Biochemist: What is the target, and where is the site?

Structural biologist: It is an HTH gntR-type domain-containing protein, possibly just one domain of it. The site is mostly helical, with adjoining strands and loops, and mixes charged and hydrophobic side chains.

Biochemist: The target sequence is: MVPTEGNTVPPRYRYEQIADDLAERIASGEFAPGSKLPSRRELIEHYGVTEPVIDRAMQILRIKGITETLPGVGVFVAE

The starting antibody Fv is: VH: EVQLQQSGAELVKPGASVKLSCKASGYTFTDYEMHWVKQRPGRGLEWIGRINPYLGKTKYNEKFKSKATLTVDKPSSTAYMQLSSLTSEDSAVYYCAREGDPLDVAFDYWGQGTTLTVSS VL: QAVVTQESALTTSPGETVTLTCRSSTGAVTTSNGANWVQEKPDHLFTGLIGGTSNRLPGVPARFSGSLIGNKAALTITGAQTEDEAIYFCALQYSNLWVFGGGTKLTVL

Co-folded model of the target and the binder:
Amino acid sequence: MVPTEGNTVPPRYRYEQIADDLAERIASGEFAPGSKLPSRRELIEHYGVTEPVIDRAMQILRIKGITETLPGVGVFVAE
Amino acid sequence: EVQLQQSGAELVKPGASVKLSCKASGYTFTDYEMHWVKQRPGRGLEWIGRINPYLGKTKYNEKFKSKATLTVDKPSSTAYMQLSSLTSEDSAVYYCAREGDPLDVAFDYWGQGTTLTVSS
Amino acid sequence: QAVVTQESALTTSPGETVTLTCRSSTGAVTTSNGANWVQEKPDHLFTGLIGGTSNRLPGVPARFSGSLIGNKAALTITGAQTEDEAIYFCALQYSNLWVFGGGTKLTVL
């Protein structure tokens, strides 16, 4: 995934766009605090990308504290 | 290429503190958690803890909670571990190891290790 | 606290298939334990091989594979090579706390 060079704004990778979109959907209330996010497979289908792209987007959300992962259970919106 | 460059060997007295460093390069430092691991001869490896470099949040092995303090300096892309109240039991080689991209890949790239000797 | 147990030593020959195992004192190893496999060569040269039970890391030769076999995590080397002589550690997570096994010294004769 290689960004396209722009004039005034740095290029955005697809996984960054997806992370931002999910963050906005969470902030808008589509997914309530403490609720479970769609599965990896559902996110792949929704965004039309490959598994590594979704994994990278979800890692960004996790590292920023927007989501929390419960191993074997799923990914949840942080409280 | 991802590299983790650790600080040089330390020789310290019991009761002192030491701060070990792990400088990351070849990736965006704040995008990956950093783990710290202790190795003593015949004792294998012990997980000390991890730090989220974006938020500064830490998680520790209970055994090390009062011994180790993990911090980061974002501008220099450097993770630190301070070890306090040193005893001979703290003599070991200490490693930093980066958490990877797929879920539950905890130890993809390793530093070269820092040898700490606590001599009385 | 959980104890993670590995064979202390194994011997194999070039071209043979060898399997190293990683057992948990708390019960069967599952994908929730996110098994990692790490190789140590002289002098303190550590390299990640496998994470999340079966995810081979970039640059790791295809002869290394991770799986669950019975109640244990397993690292299989299909067609062992002399450079695979090393110490192999597994690590299992328990509620985001990691525990290493004692390591397996693999000798390739």

Structural biologist: I'll mark heavy and light chain residues H: and L:, leaving target residues unprefixed. Numbering is sequential along each chain. All structures and outcomes here are computed, so experiments might show something different.

Biochemist: Would H:Y54G in CDR-H2, together with L:S32W in CDR-L1, make the binder better?

Structural biologist: The starting antibody has no reliable placement on the target, so both residues' contacts are unknown. Probably not; the mutant looks worse. One loop loses an aromatic ring as another gains one, and their effects cannot be separated.

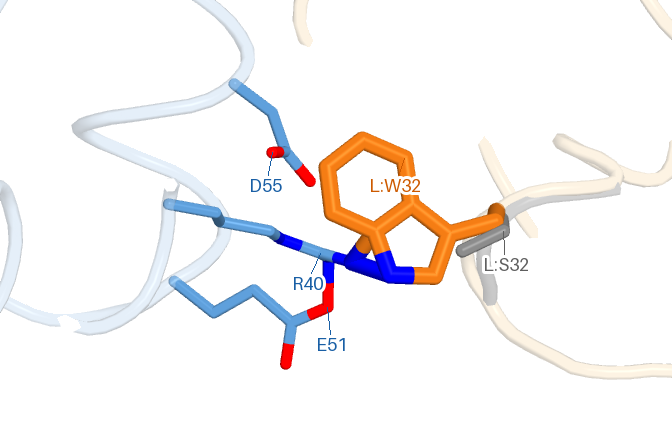
L:S32W near target Arg40, Glu51 and Asp55, with the old binder laid onto the new pose, the old side chain gray, the new one orange and target residues blue. In every panel, a dashed line is a polar contact in that particular model; a bond that most other predictions lack is treated as absent in the text.

Biochemist: Would H:L55A be a step backward?

Structural biologist: H:Leu55, in CDR-H2, has no assignable partner. Yes, predicted binding worsens. Alanine may remove useful hydrophobic surface, but the mutant's placement is uncertain too.

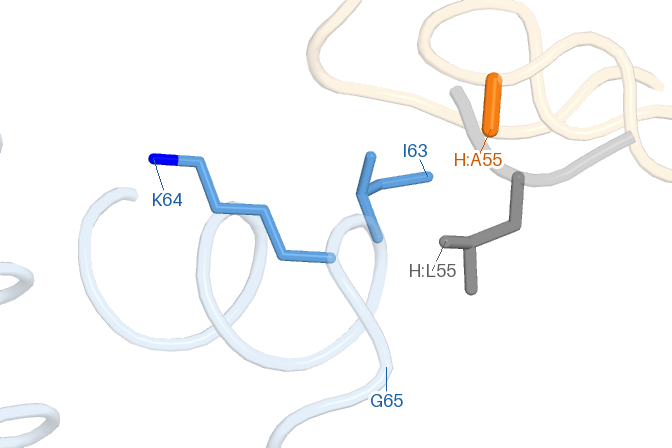
H:L55A beside target Ile63, Lys64 and Gly65.

Biochemist: If H:N52G were made, would binding suffer?

Structural biologist: I can't say what this CDR-H2 asparagine touches in the parent sequence. Yes, binding is expected to suffer. Glycine removes a hydrogen-bonding amide and can loosen a loop, though no dependable pose supports either explanation.

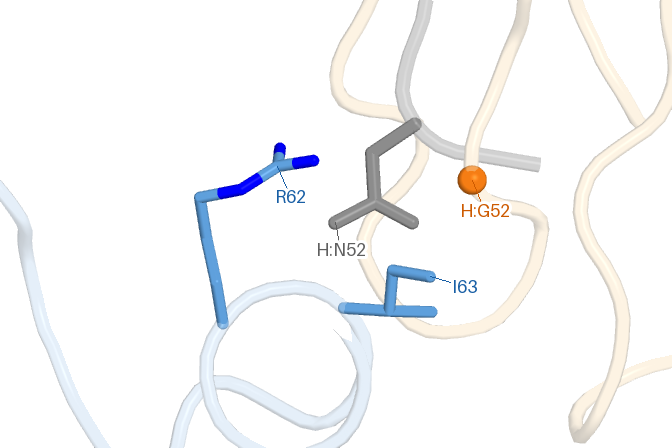
H:N52G beside target Arg62 and Ile63.

Biochemist: Tell me what H:Y32T plus H:E33V does to affinity.

Structural biologist: These CDR-H1 neighbours have no established contacts. The pair lowers predicted affinity, and docking stays unresolved. A ring and a negative charge give way to small branched side chains, and either change could be responsible.

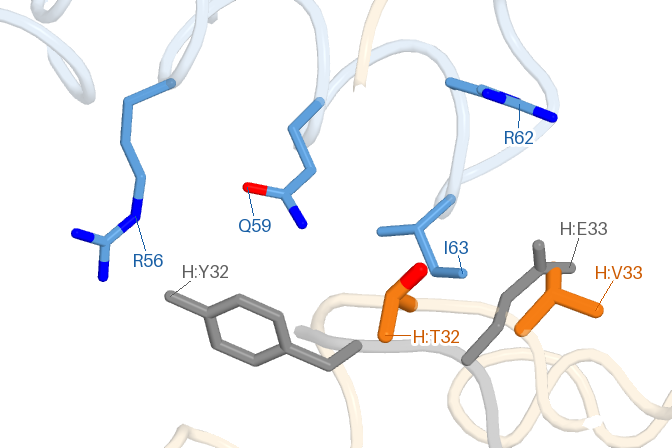
H:Y32T and H:E33V with target Arg56, Gln59, Arg62 and Ile63.

Biochemist: Does H:Y54L make this a better binder?

Structural biologist: The tyrosine's partners are still unknown. No, a worse one, by prediction. Leucine is hydrophobic but lacks the flat ring and hydroxyl, hinting that greasiness alone is insufficient.

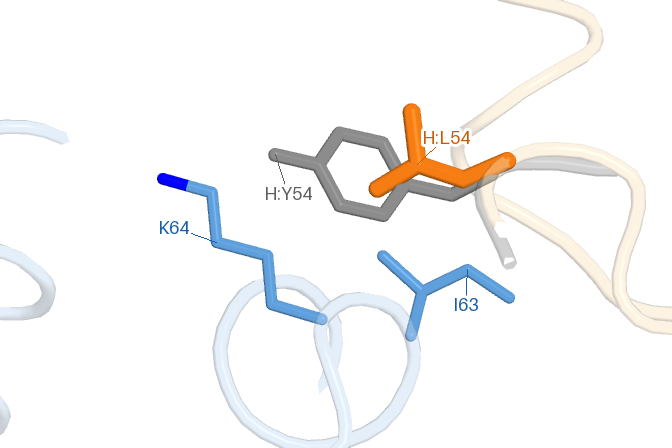
H:Y54L near target Ile63 and Lys64.

Biochemist: If H:L55H were adopted, would it be worth keeping?

Structural biologist: This is the same unplaced leucine. No, computed binding declines, again without a trustworthy pose. Since both small alanine and more polar histidine fall short, a sizeable nonpolar side chain may suit the position.

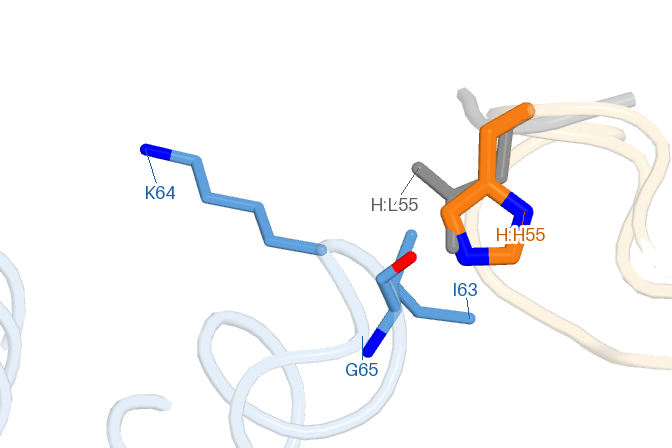
H:L55H near target Ile63, Lys64 and Gly65.

Biochemist: Would H:E33G improve the binder?

Structural biologist: The glutamate has no defined partner here. Probably not; it looks worse. Without a settled complex, I cannot distinguish lost charge from lost bulk or added flexibility.

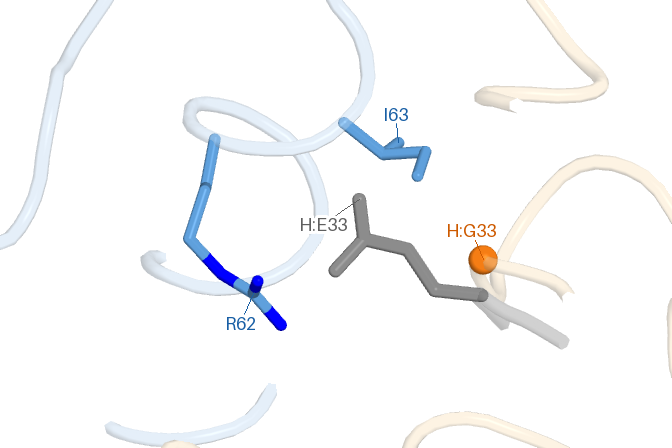
H:E33G with target Arg62 and Ile63.

Biochemist: Would H:Y54R set the binder back?

Structural biologist: Again, the tyrosine's surroundings are undefined. Yes, modelled binding weakens. An extra positive charge might be unwelcome at an arginine-rich site, but all three replacements also share the loss of the ring.

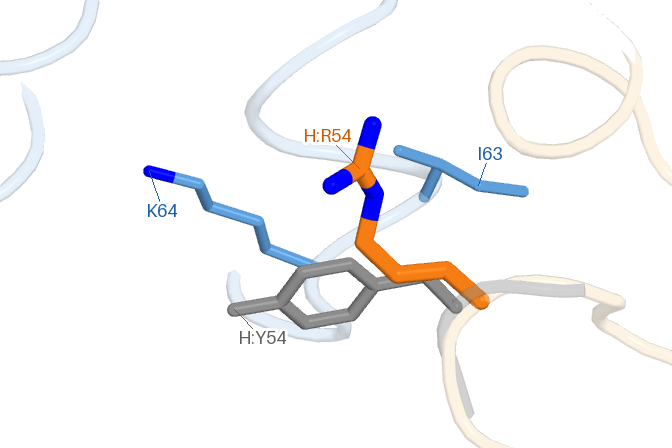
H:Y54R beside target Ile63 and Lys64.

Biochemist: With H:Y32E, would binding suffer?

Structural biologist: This CDR-H1 tyrosine cannot be placed against the target either. Yes, predicted binding suffers, and no clear contacts explain why. Simply adding an acid against a basic site seems insufficient. The parent sequence remains the starting one.

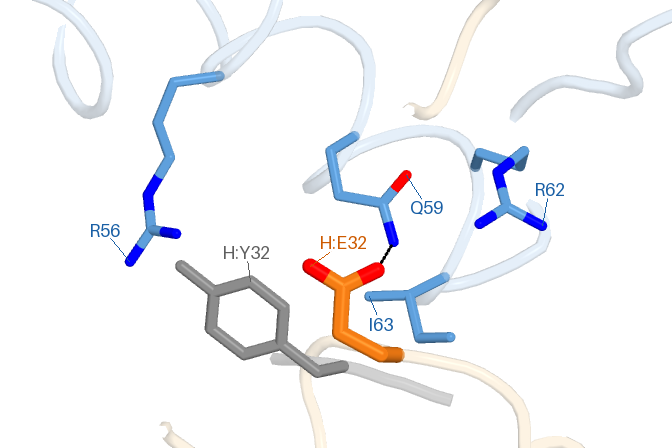
H:Y32E with target Arg56, Gln59, Arg62 and Ile63.

Biochemist: What does L:G34S do to affinity?

Structural biologist: L:Gly34 sits in CDR-L1, with no known contacts. The mutation raises predicted affinity and enters the parent sequence. The complex now has a credible pose, with L:Ser34 resting against Pro71 in a target loop. Serine may supply a small packing surface while restricting a backbone that glycine leaves mobile.

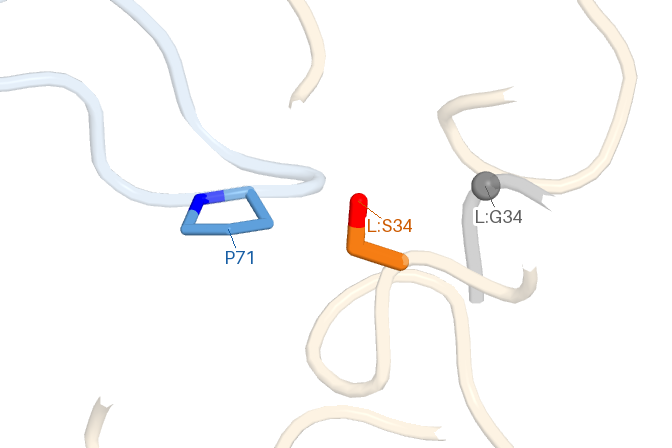
L:G34S beside target Pro71.

Biochemist: Do H:N52L and H:L103Q together make a better binder?

Structural biologist: In the new parent sequence, H:Asn52 lies against Ile63 and hydrogen-bonds to its backbone, while H:Leu103 in CDR-H3 leans on Arg40. No, the prediction is a far worse one. The mutant loses its reliable pose. Leucine's side chain cannot make that hydrogen bond, and glutamine may cover arginine's aliphatic stem less well, but neither mutation is isolated.

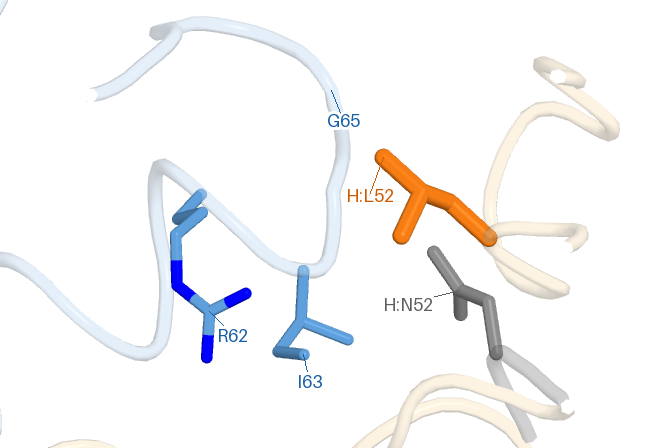
H:N52L with target Arg62, Ile63 and Gly65.

Biochemist: Would L:A35V with L:Q93Y be worth keeping?

Structural biologist: L:Ala35 in CDR-L1 makes no persistent target contact, and L:Gln93 in CDR-L3 only grazes Pro71. Yes, computed binding improves greatly, and both join the parent sequence. L:Tyr93 now sits against Pro71, L:Val35 still lacks a lasting contact, and elsewhere H:Leu55 meets Lys64. Aromatic rings pair well with proline, making tyrosine a plausible contributor, but valine could help shape its loop, so the credit belongs to the pair.

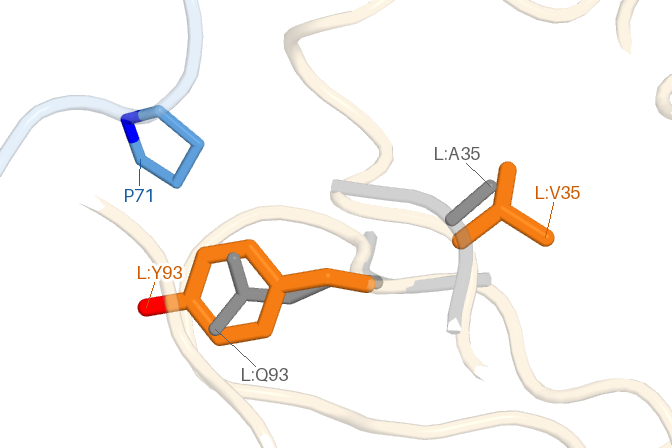
L:Q93Y and L:A35V with target Pro71.

Biochemist: Would H:V105L make the binder better?

Structural biologist: H:Val105, in CDR-H3, just brushes Arg62 and Pro71. Probably, yes; predicted binding improves, and the mutation is carried forward. Leucine nestles against Pro71, and H:Glu33 gains a salt bridge to Arg62. The longer side chain probably fills space that valine leaves open.

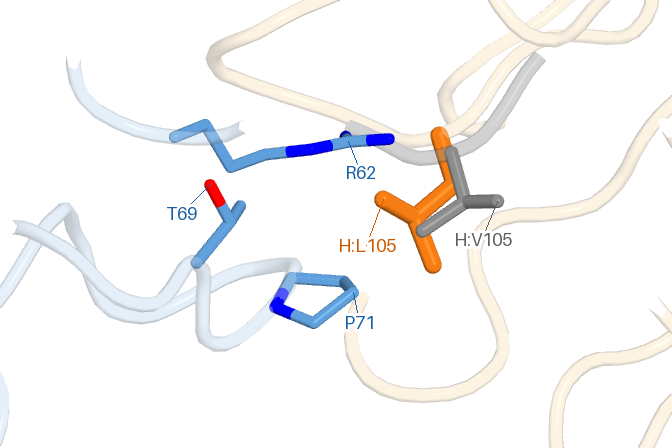
H:V105L with target Arg62, Thr69 and Pro71.

Biochemist: Would H:N52R be a step backward?

Structural biologist: H:Asn52 still touches Ile63 and hydrogen-bonds to its backbone. Yes, modelled binding worsens, so asparagine stays. Arginine keeps the Ile63 packing but bonds to the backbone of Arg62 instead, bringing two positive charges close. H:Thr28 gains a hydrogen bond to Arg56, while H:Tyr32 loses its packing with Gln59 and H:Tyr54 with Ile63. Repulsion and crowding may outweigh the gain. Together with the glycine and leucine mutants, this suggests that a compact amide fits here.

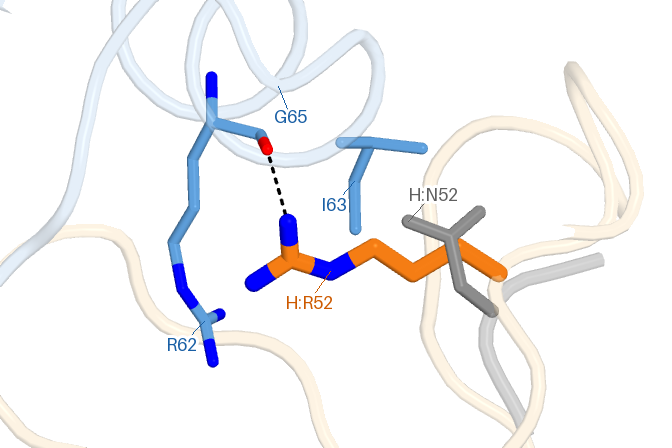
H:N52R with target Arg62, Ile63 and Gly65.

Biochemist: If H:E33F were made, would binding suffer?

Structural biologist: H:Glu33 holds that salt bridge to Arg62. No, predicted binding actually improves, and the mutation is kept. Phenylalanine gives up the bridge but lies against both Arg62 and Ile63, and H:Leu105 now presses on Arg62 too. A broad nonpolar face may be worth more here than a charge pair, which is costly to desolvate. Glycine and valine offer no such face, although they appear in an earlier parent sequence, and valine alongside another mutation.

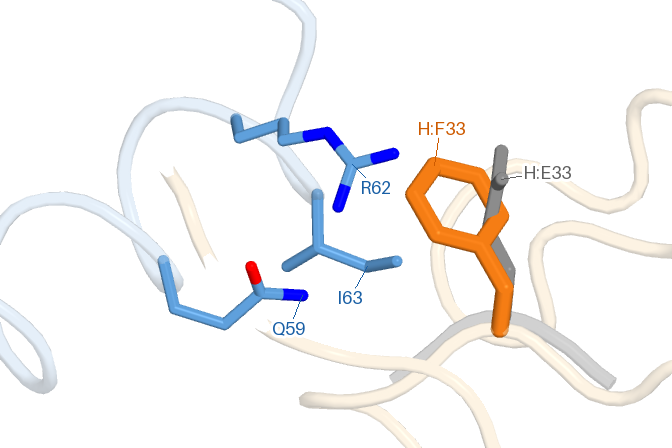
H:E33F with target Gln59, Arg62 and Ile63.

Biochemist: Which design comes out best overall?

Structural biologist: The one carrying H:E33F, H:V105L, L:G34S, L:A35V and L:Q93Y. It is predicted to bind far better than the start, with a confidently modelled interface. Its sequence is: VH: EVQLQQSGAELVKPGASVKLSCKASGYTFTDYFMHWVKQRPGRGLEWIGRINPYLGKTKYNEKFKSKATLTVDKPSSTAYMQLSSLTSEDSAVYYCAREGDPLDLAFDYWGQGTTLTVSS VL: QAVVTQESALTTSPGETVTLTCRSSTGAVTTSNSVNWVQEKPDHLFTGLIGGTSNRLPGVPARFSGSLIGNKAALTITGAQTEDEAIYFCALYYSNLWVFGGGTKLTVL

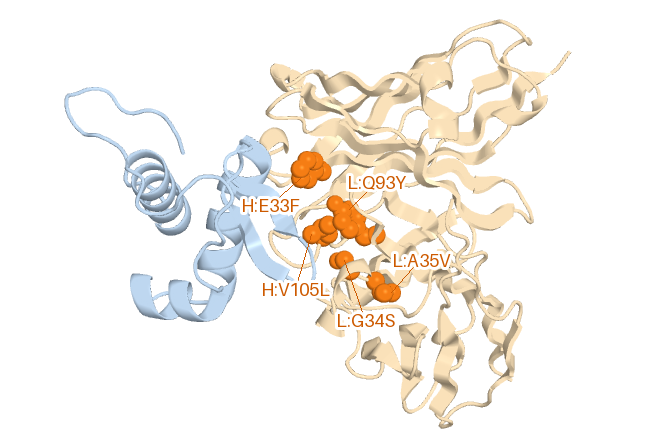
The whole final complex, with the target pale blue, the binder pale orange and side chains that differ from the start as orange spheres.

Biochemist: So what does this target want from a binder?

Structural biologist: The predictions favor close packing around two spots. Pro71 takes small L:Ser34, aromatic L:Tyr93 and aliphatic H:Leu105. The helical stretch from Arg62 to Lys64 takes aromatic H:Phe33 and H:Tyr54, with the amide of H:Asn52 bonding to the Ile63 backbone.

Acids complement that packing, with H:Asp31 pairing with Arg56 and H:Glu99 with Arg62, while H:Pro102 covers Asp55, Met58 and Gln59, though no mutant tests those three positions. H:Tyr32 hydrogen-bonds to Arg56, and H:Leu103 supplies nonpolar contact with Arg40 and Val75.

The predictions disfavor stripping the rings from H:Tyr32 and H:Tyr54, making H:Leu55 smaller or more polar, putting glycine at H:33, or replacing H:Asn52. Some like charges persist, H:Arg50 near Arg62 and H:Asp101 near Asp55, but a further arginine beside Arg62 looks best avoided.